# A helical minibinder against a Leucobacter phage protein

The starting design was an 87-residue helical minibinder set against a phage protein from Leucobacter. Nothing was measured in the laboratory: all structures and binding effects were computed.

Target sequence: MDRYQFDPAEAAWIAYLLGEGHDAYAEVPDQDRPPRFIEVERTGGAPGLATDDAQMTFRCWAPSRAEADAYAAEIHRLVLLARELAGRHVTAKRTIGSPVYFPDEPTRGHRYQFTIRAKIRGRYPDTPAP

Starting binder: SEEKAAKELIKAFKKSSKSKKMRKVAKKATKILENILGIDWEEFLKLARKNPNINQIRGLVTLFKMGASIETILDAFKKIVKRMKKQ

Structure prediction before any mutation:
Amino acid sequence: MDRYQFDPAEAAWIAYLLGEGHDAYAEVPDQDRPPRFIEVERTGGAPGLATDDAQMTFRCWAPSRAEADAYAAEIHRLVLLARELAGRHVTAKRTIGSPVYFPDEPTRGHRYQFTIRAKIRGRYPDTPAP
Amino acid sequence: SEEKAAKELIKAFKKSSKSKKMRKVAKKATKILENILGIDWEEFLKLARKNPNINQIRGLVTLFKMGASIETILDAFKKIVKRMKKQ
């Protein structure tokens, strides 16, 4: 009884961003943060039979508000241009919320966040990775 | 197996400290992945010295912590290595 399998959507998007040369995490690193990085969080949506219809929020950190603004715009475009996440087709991408300033209150760290919705194709279980 | 090697990489990175220890853990972890990928370890170190980005290694550890498939983690790693070679 084989079924399509899904990576966690957060992991799929983190893998994409890492492959594009960006520092991406599910949690803010405790130590030695890079000057720019991206938090990736699933904030909604549900898997279907063959695709995971995931709502994703990205929080783009930088050393200043202006830099975080510019970085979020860059990442937002990069996310909308994605065609595959780690070899899985990603389709039906659309913006739910455009980048908005959302500083981290405890640290006063500068970040902008945006939210998109997209469908990520699952993997049909089969034999070994190359 | 590839899954066991990937878990050893994650354990190594979770125990690393910054500075020289973090670089040693990253080197060992990269060599394990190089054996799986068939990439020359010494050539990888030459590329890493020219364009070090140890924080992307931390990103790979995040993927394992989250339960990403081995295939997804290896795909990200291959792309990171390819980018290092271009520089």
């Amino acid at each position: 009884m084989d079924r399509y399998q899904f990576d966690p959507a957060e992991a799929a998007w983190i893998a994409y961003l890492l492959g594009e040369g960006h520092d991406a995490y599910a949690e803010v690193p405790d130590q030695d943060r890079p000057p720019r990085f991206i938090e990736v969080e699933r904030t909604g949506g549900a898997p279907g039979l063959a695709t995971d219809d995931a709502q994703m929020t990205f929080r783009c950190w930088a050393p200043s508000r202006a830099e975080a603004d510019a970085y979020a715009a860059e990442i937002h475009r990069l996310v909308l241009l994605a065609r595959e996440l780690a070899g899985r087709h990603v389709t039906a991408k659309r913006t739910i919320g455009s980048p908005v300033y959302f500083p981290d209150e405890p640290t006063r760290g500068h970040r902008y966040q945006f939210t998109i919705r997209a469908k990520i194709r699952g993997r049909y279980p089969d034999t070994p990775a190359p | 197996s590839e899954e066991k090697a990937a878990k050893e990489l994650i354990k190594a990175f979770k125990k690393s400290s910054k500075s020289k220890k973090m670089r040693k853990v990253a080197k060992k972890a990269t060599k394990i992945l190089e054996n799986i990928l068939g990439i020359d370890w010494e050539e990888f170190l030459k590329l890493a010295r020219k364009n070090p980005n140890i924080n992307q290694i931390r990103g790979l550890v995040t993927l394992f912590k989250m339960g990403a498939s081995i295939e997804t983690i290896l795909d990200a790693f291959k792309k990171i290595v390819k980018r290092m070679k271009k520089q």

Binder helices 4 and 5 formed most of the interface. Leu63 and Met66 lay against the target helix bearing Ala11, Ile14 and Leu18, while Arg58 reached the target's loop at Gln31 and Asp32. Ser69 and Thr72 hydrogen-bonded to target Asp7.

Each variant was made from the incumbent, the best design up to that point. Residues are the binder's unless assigned to the target.

## Helix 4 and the target's strand

K4R+N55H+T62G outperformed the starting design in silico and became the incumbent. His55 kept the asparagine's contact with target Pro34, added packing against target Asp23, and formed a backbone hydrogen bond to target Tyr25. Neither Arg4 nor Gly62 made steady contact, so His55 was a plausible contributor, though its effect was not isolated.

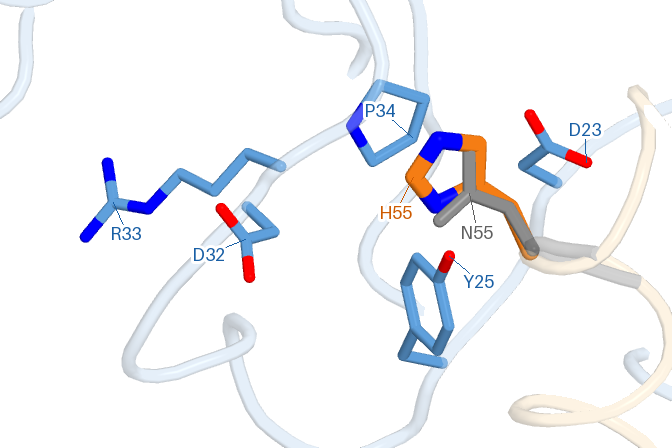
N55H near target Asp23, Tyr25 and Pro34, with the old side chain gray, the new one orange and target residues blue. Throughout, dashed lines are the polar contacts of just the one model drawn; the text goes by what most predictions agree on, which may be fewer bonds.

With Q56K, predicted affinity was higher, and the change was kept. Glutamine had hydrogen-bonded to the backbone of target Leu18. Lysine lay along target Leu18, Gly21 and His22 and formed a salt bridge with target Asp23, a charge pairing that probably outweighed the lost bond. Elsewhere, Arg49 paired with target Asp32, and Arg83 lost its hydrogen bond to target Gly19.

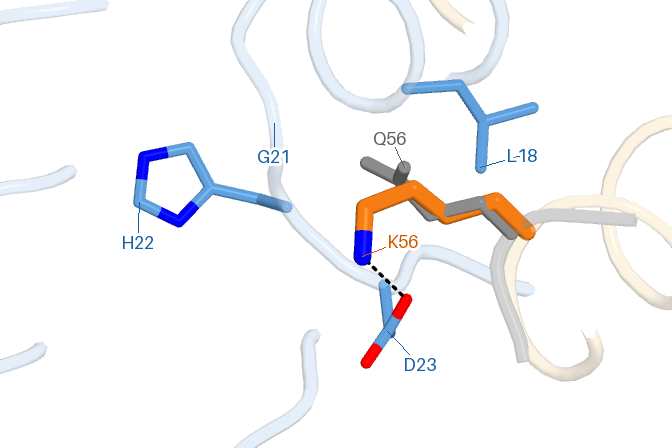
Q56K beside target Leu18, Gly21, His22 and Asp23.

L45V+L60I+A68S reduced predicted binding. Val45 settled against target Asp32, while positions 60 and 68 still only grazed the target. The contacts did not explain the decline.

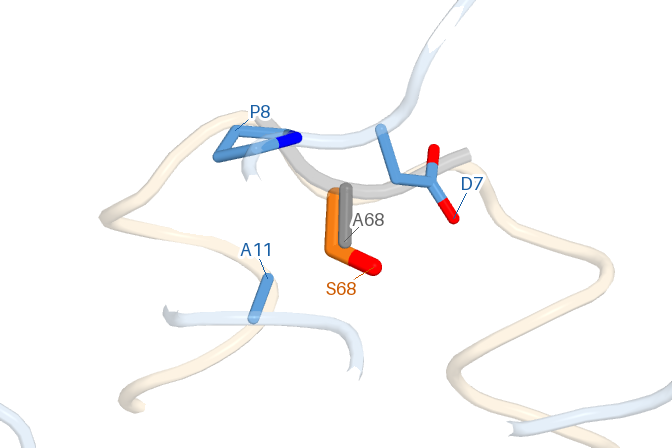
A68S near target Asp7, Pro8 and Ala11.

## Helix 1 and the interface rim

A5V+L33V+K46E was predicted to boost binding greatly, and all three changes were carried forward. Val5 only brushed target Asp32, and the other two positions had no steady contact before or after. However, Arg4 replaced Arg49 as the salt-bridge partner of target Asp32, which also gained a hydrogen bond from the Ser1 backbone. The changes may together have repositioned helix 1.

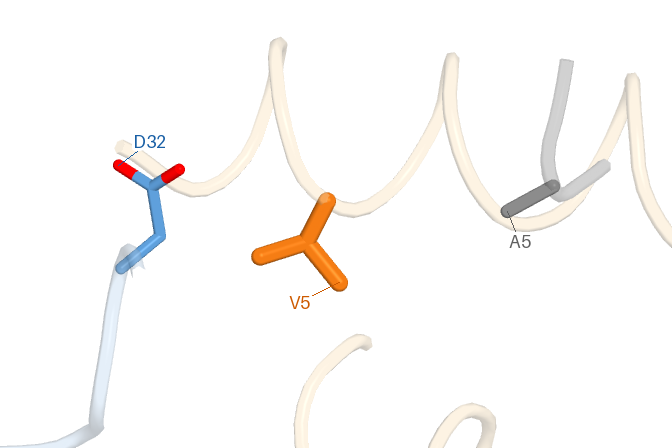
A5V near target Asp32, with the old binder laid onto the new pose.

K24M+H55F+K79R underperformed the incumbent in silico. Arg79 gained a salt bridge with target Glu20, and position 24 stayed out of contact, but Phe55 lost the histidine's hold on target Asp23, Tyr25 and Pro34. That edge may suit a smaller, polar ring.

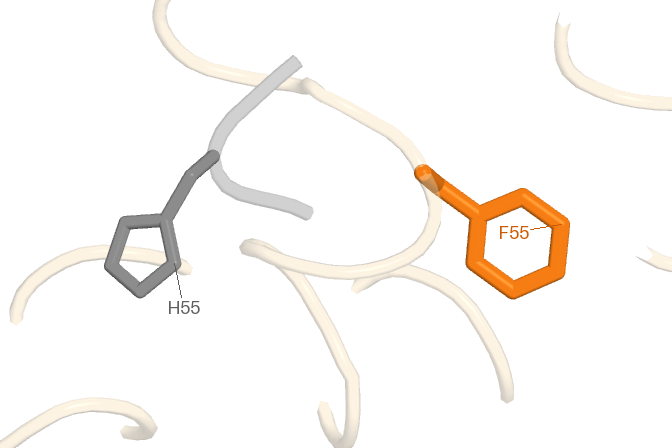
H55F, with the old binder laid onto the new pose and no target residue close enough to draw.

Predicted affinity was lower for K56R+R58Q+R83M. Arg56 preserved the salt bridge with target Asp23. Gln58 hydrogen-bonded to target Tyr25 but gave up the backbone of target Gln31 and Asp32, and Met83 lost the bond to the backbone of target Glu20. Arginine's long reach to backbone carbonyls was probably missed at one or both sites.

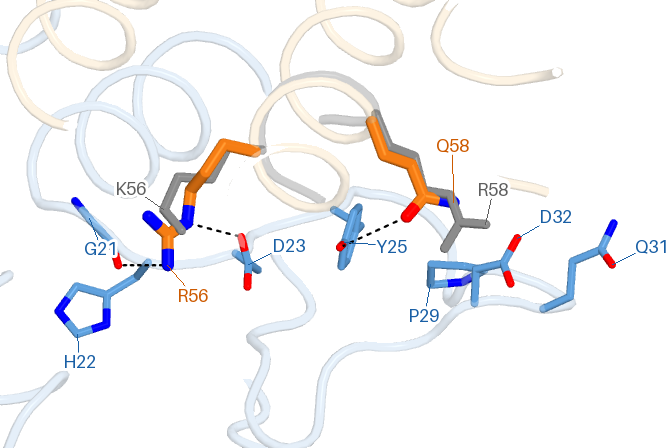
K56R+R58Q among target Asp23, Tyr25, Pro29, Gln31 and Asp32.

## Helix 5 and the neighboring helices

M66L+T72R+D75E was predicted to destabilize the complex severely. Leu66 lost methionine's contacts with target Glu10 and Ile14, while position 75 stayed against target Ala86. Arg72 gained a salt bridge with target Asp7 and broader packing, a reminder that added contacts need not improve a design.

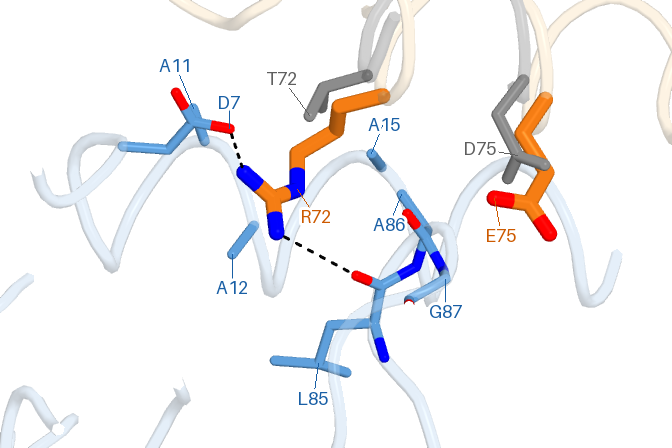
T72R+D75E near target Asp7, Ala12, Leu85 and Ala86.

K56N+T72E+K79S sharply reduced predicted binding. The binder could not be placed reliably, so its new contacts were unknown. Removing the positive charge beside target Asp23 and adding a negative one near target Asp7 could both have hurt.

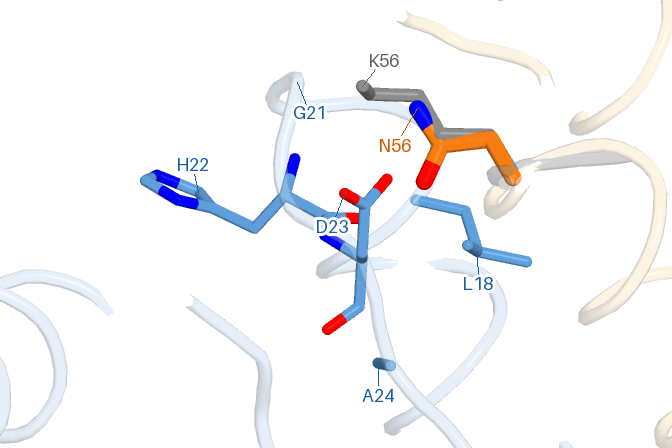
K56N near target Leu18, His22 and Asp23, with the variant laid onto the earlier design's pose.

R58M+L63A+T72D was predicted to diminish binding. Met58 let go of the target loop, and Ala63 only skimmed the helix that leucine had covered. Asp72 paired with target Arg88 but sat near the like charge of target Asp7. Each change carried a plausible cost.

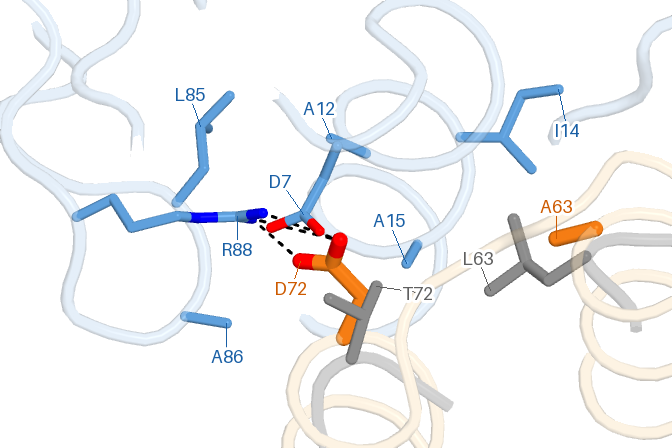
T72D+L63A with target Asp7, Ile14, Ala15 and Arg88.

W41L underperformed by a wide margin in silico. Neither side chain made steady target contact, yet Ser1 and Arg4 lost their grip on target Asp32. The bulky tryptophan in helix 3 probably supported the fold that held helix 1 in place.

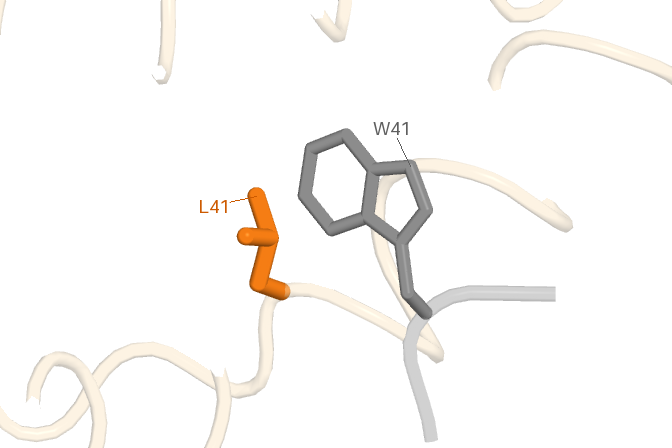
W41L, with the old binder laid onto the new pose and no target residue within drawing range.

T72I left predicted binding essentially unchanged, and the incumbent stayed. Isoleucine traded the hydrogen bond to target Asp7 for packing against target Asp7 and Ala12, while Glu71 gained a salt bridge with target Arg88. Threonine's hydroxyl therefore seemed replaceable.

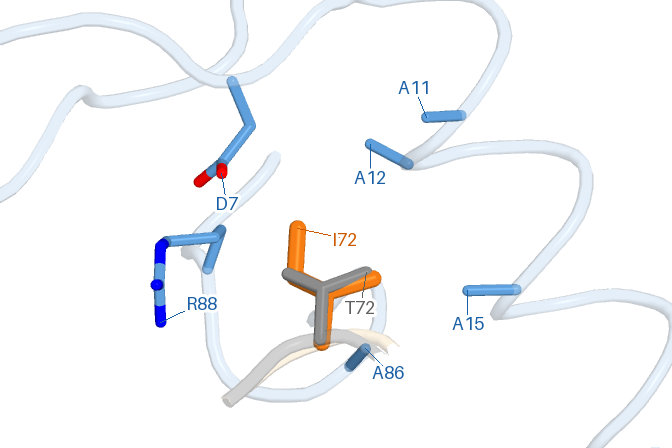
T72I near target Asp7, Ala12, Ala86 and Arg88.

## The binding face of helix 4

For R58F+G59N+M66N, predicted affinity was lower. Asn59 gained a hydrogen bond to the backbone of target Ala24, but Phe58 lost the loop contacts and Asn66 lost methionine's packing. His55 also slipped from the target's strand. The new bond apparently could not repay these losses.

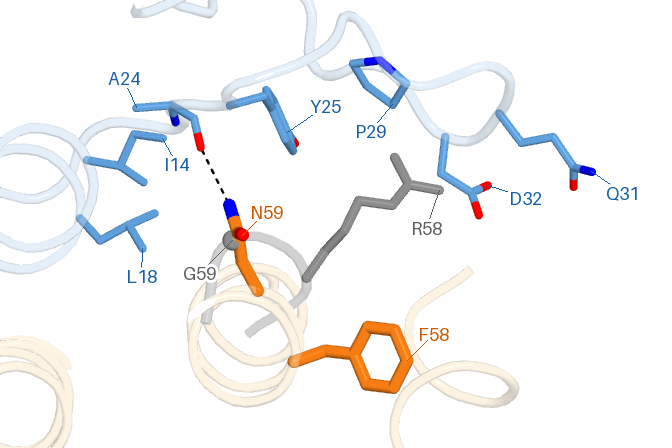
G59N+R58F with target Leu18, Ala24, Tyr25 and Pro29.

G59E+A76K+R83K was predicted to diminish binding greatly, and no trustworthy arrangement of the complex emerged. Gly59 had sat close to target Leu18, Ala24 and Tyr25, and Ala76 against target Ala15. Long, charged side chains may not have fitted those spaces.

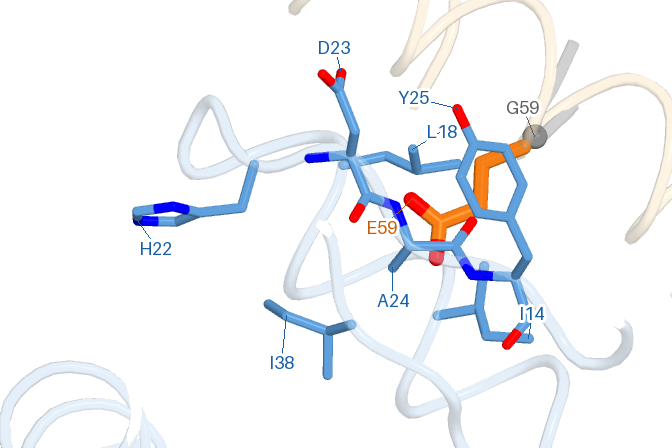
G59E near target Leu18, Ala24 and Tyr25, with the variant laid onto the earlier design's pose.

In silico, R58K+L60V+M66E underperformed the incumbent. Lys58 kept the charge but lost arginine's hydrogen bonds to the target loop, suggesting that those depended on the guanidinium group. The shorter Val60 drew back from target Leu18, and Glu66 brought a like charge near target Glu10.

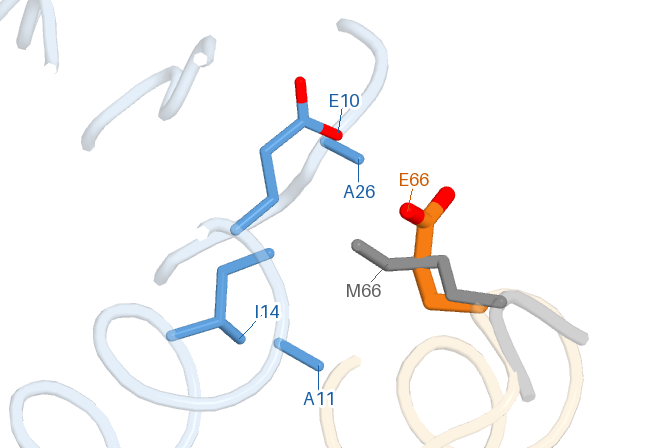
M66E beside target Glu10, Ala11, Ile14 and Ala26.

With K56L alone, predicted affinity was far lower. Leucine still touched target Leu18 but lost target Gly21, His22 and the Asp23 salt bridge. Ser1 and Arg4 also released target Asp32. Together with Q56K, this suggested that position 56 benefited from both reach and positive charge.

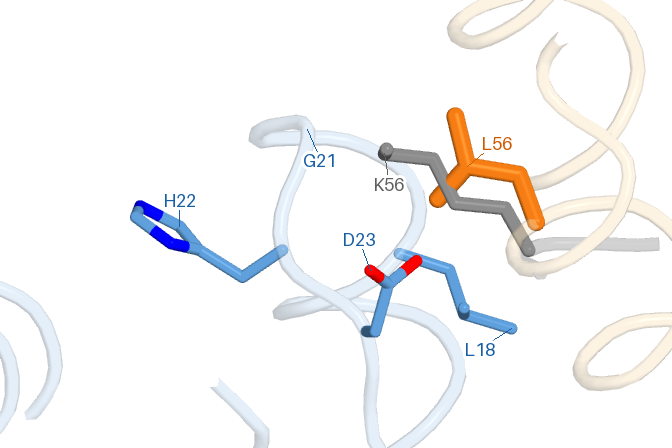
K56L beside target Leu18, Gly21, His22 and Asp23.

L60P was predicted to destabilize the complex markedly. Packing against target Leu18 faded, and Ser1 and Arg4 again lost target Asp32. Proline lacks the backbone NH that helical hydrogen bonding needs, so it may have distorted helix 4.

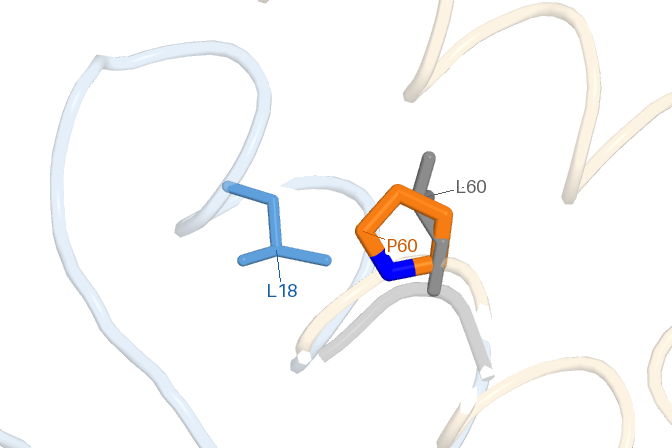
L60P next to target Leu18.

Predicted binding was much reduced by K56Y+L60F+L63N, with no dependable pose from which to read contacts. Likely costs included the lost charge at position 56 and a polar amide where Leu63 had covered a nonpolar patch.

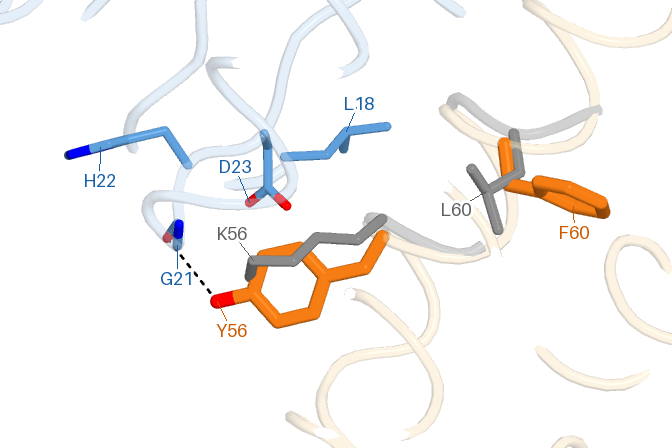
K56Y+L60F near target Leu18, Gly21, His22 and Asp23.

## The interface as a whole

The best design carried K4R+A5V+L33V+K46E+N55H+Q56K+T62G. It far outperformed the starting design in silico, and its interface was predicted with confidence.

Final binder: SEERVAKELIKAFKKSSKSKKMRKVAKKATKIVENILGIDWEEFLELARKNPNIHKIRGLVGLFKMGASIETILDAFKKIVKRMKKQ

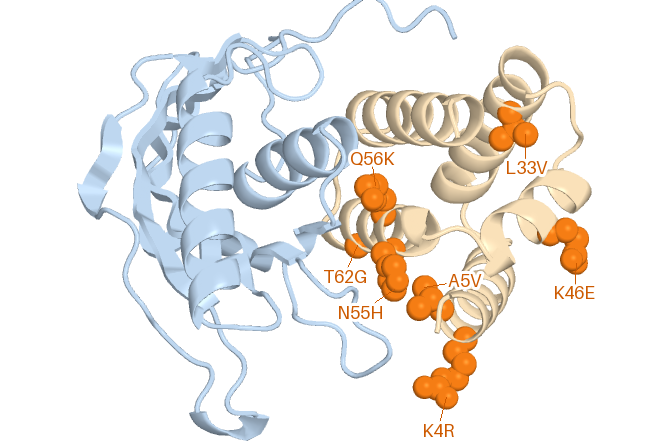
The final complex, with the target pale blue, the binder pale orange and side chains that differ from the start as orange spheres.

The predictions favored a nonpolar center, with Leu60, Leu63, Met66, Ala76 and Ile80 covering target Ala11, Ile14, Ala15 and Leu18. Around it they favored specific polar partners: Lys56 for target Asp23, His55 beside the target's strand, Arg58 and Arg83 for target backbone carbonyls, and Ser1 and Arg4 for target Asp32. Position 72 accepted compact, uncharged threonine or isoleucine. The evidence was most direct for Lys56, Leu60 and the supporting Trp41, each tested by a single change. Most other preferences were inferred from contacts and combined changes.

The predictions disfavored proline at position 60, leucine in place of Trp41, and loss of the positive charge at position 56. With less certainty, they also argued against replacing Arg58, shrinking Leu63, putting polar residues at 63 or 66, crowding 59 or 76, and placing either charge at 72.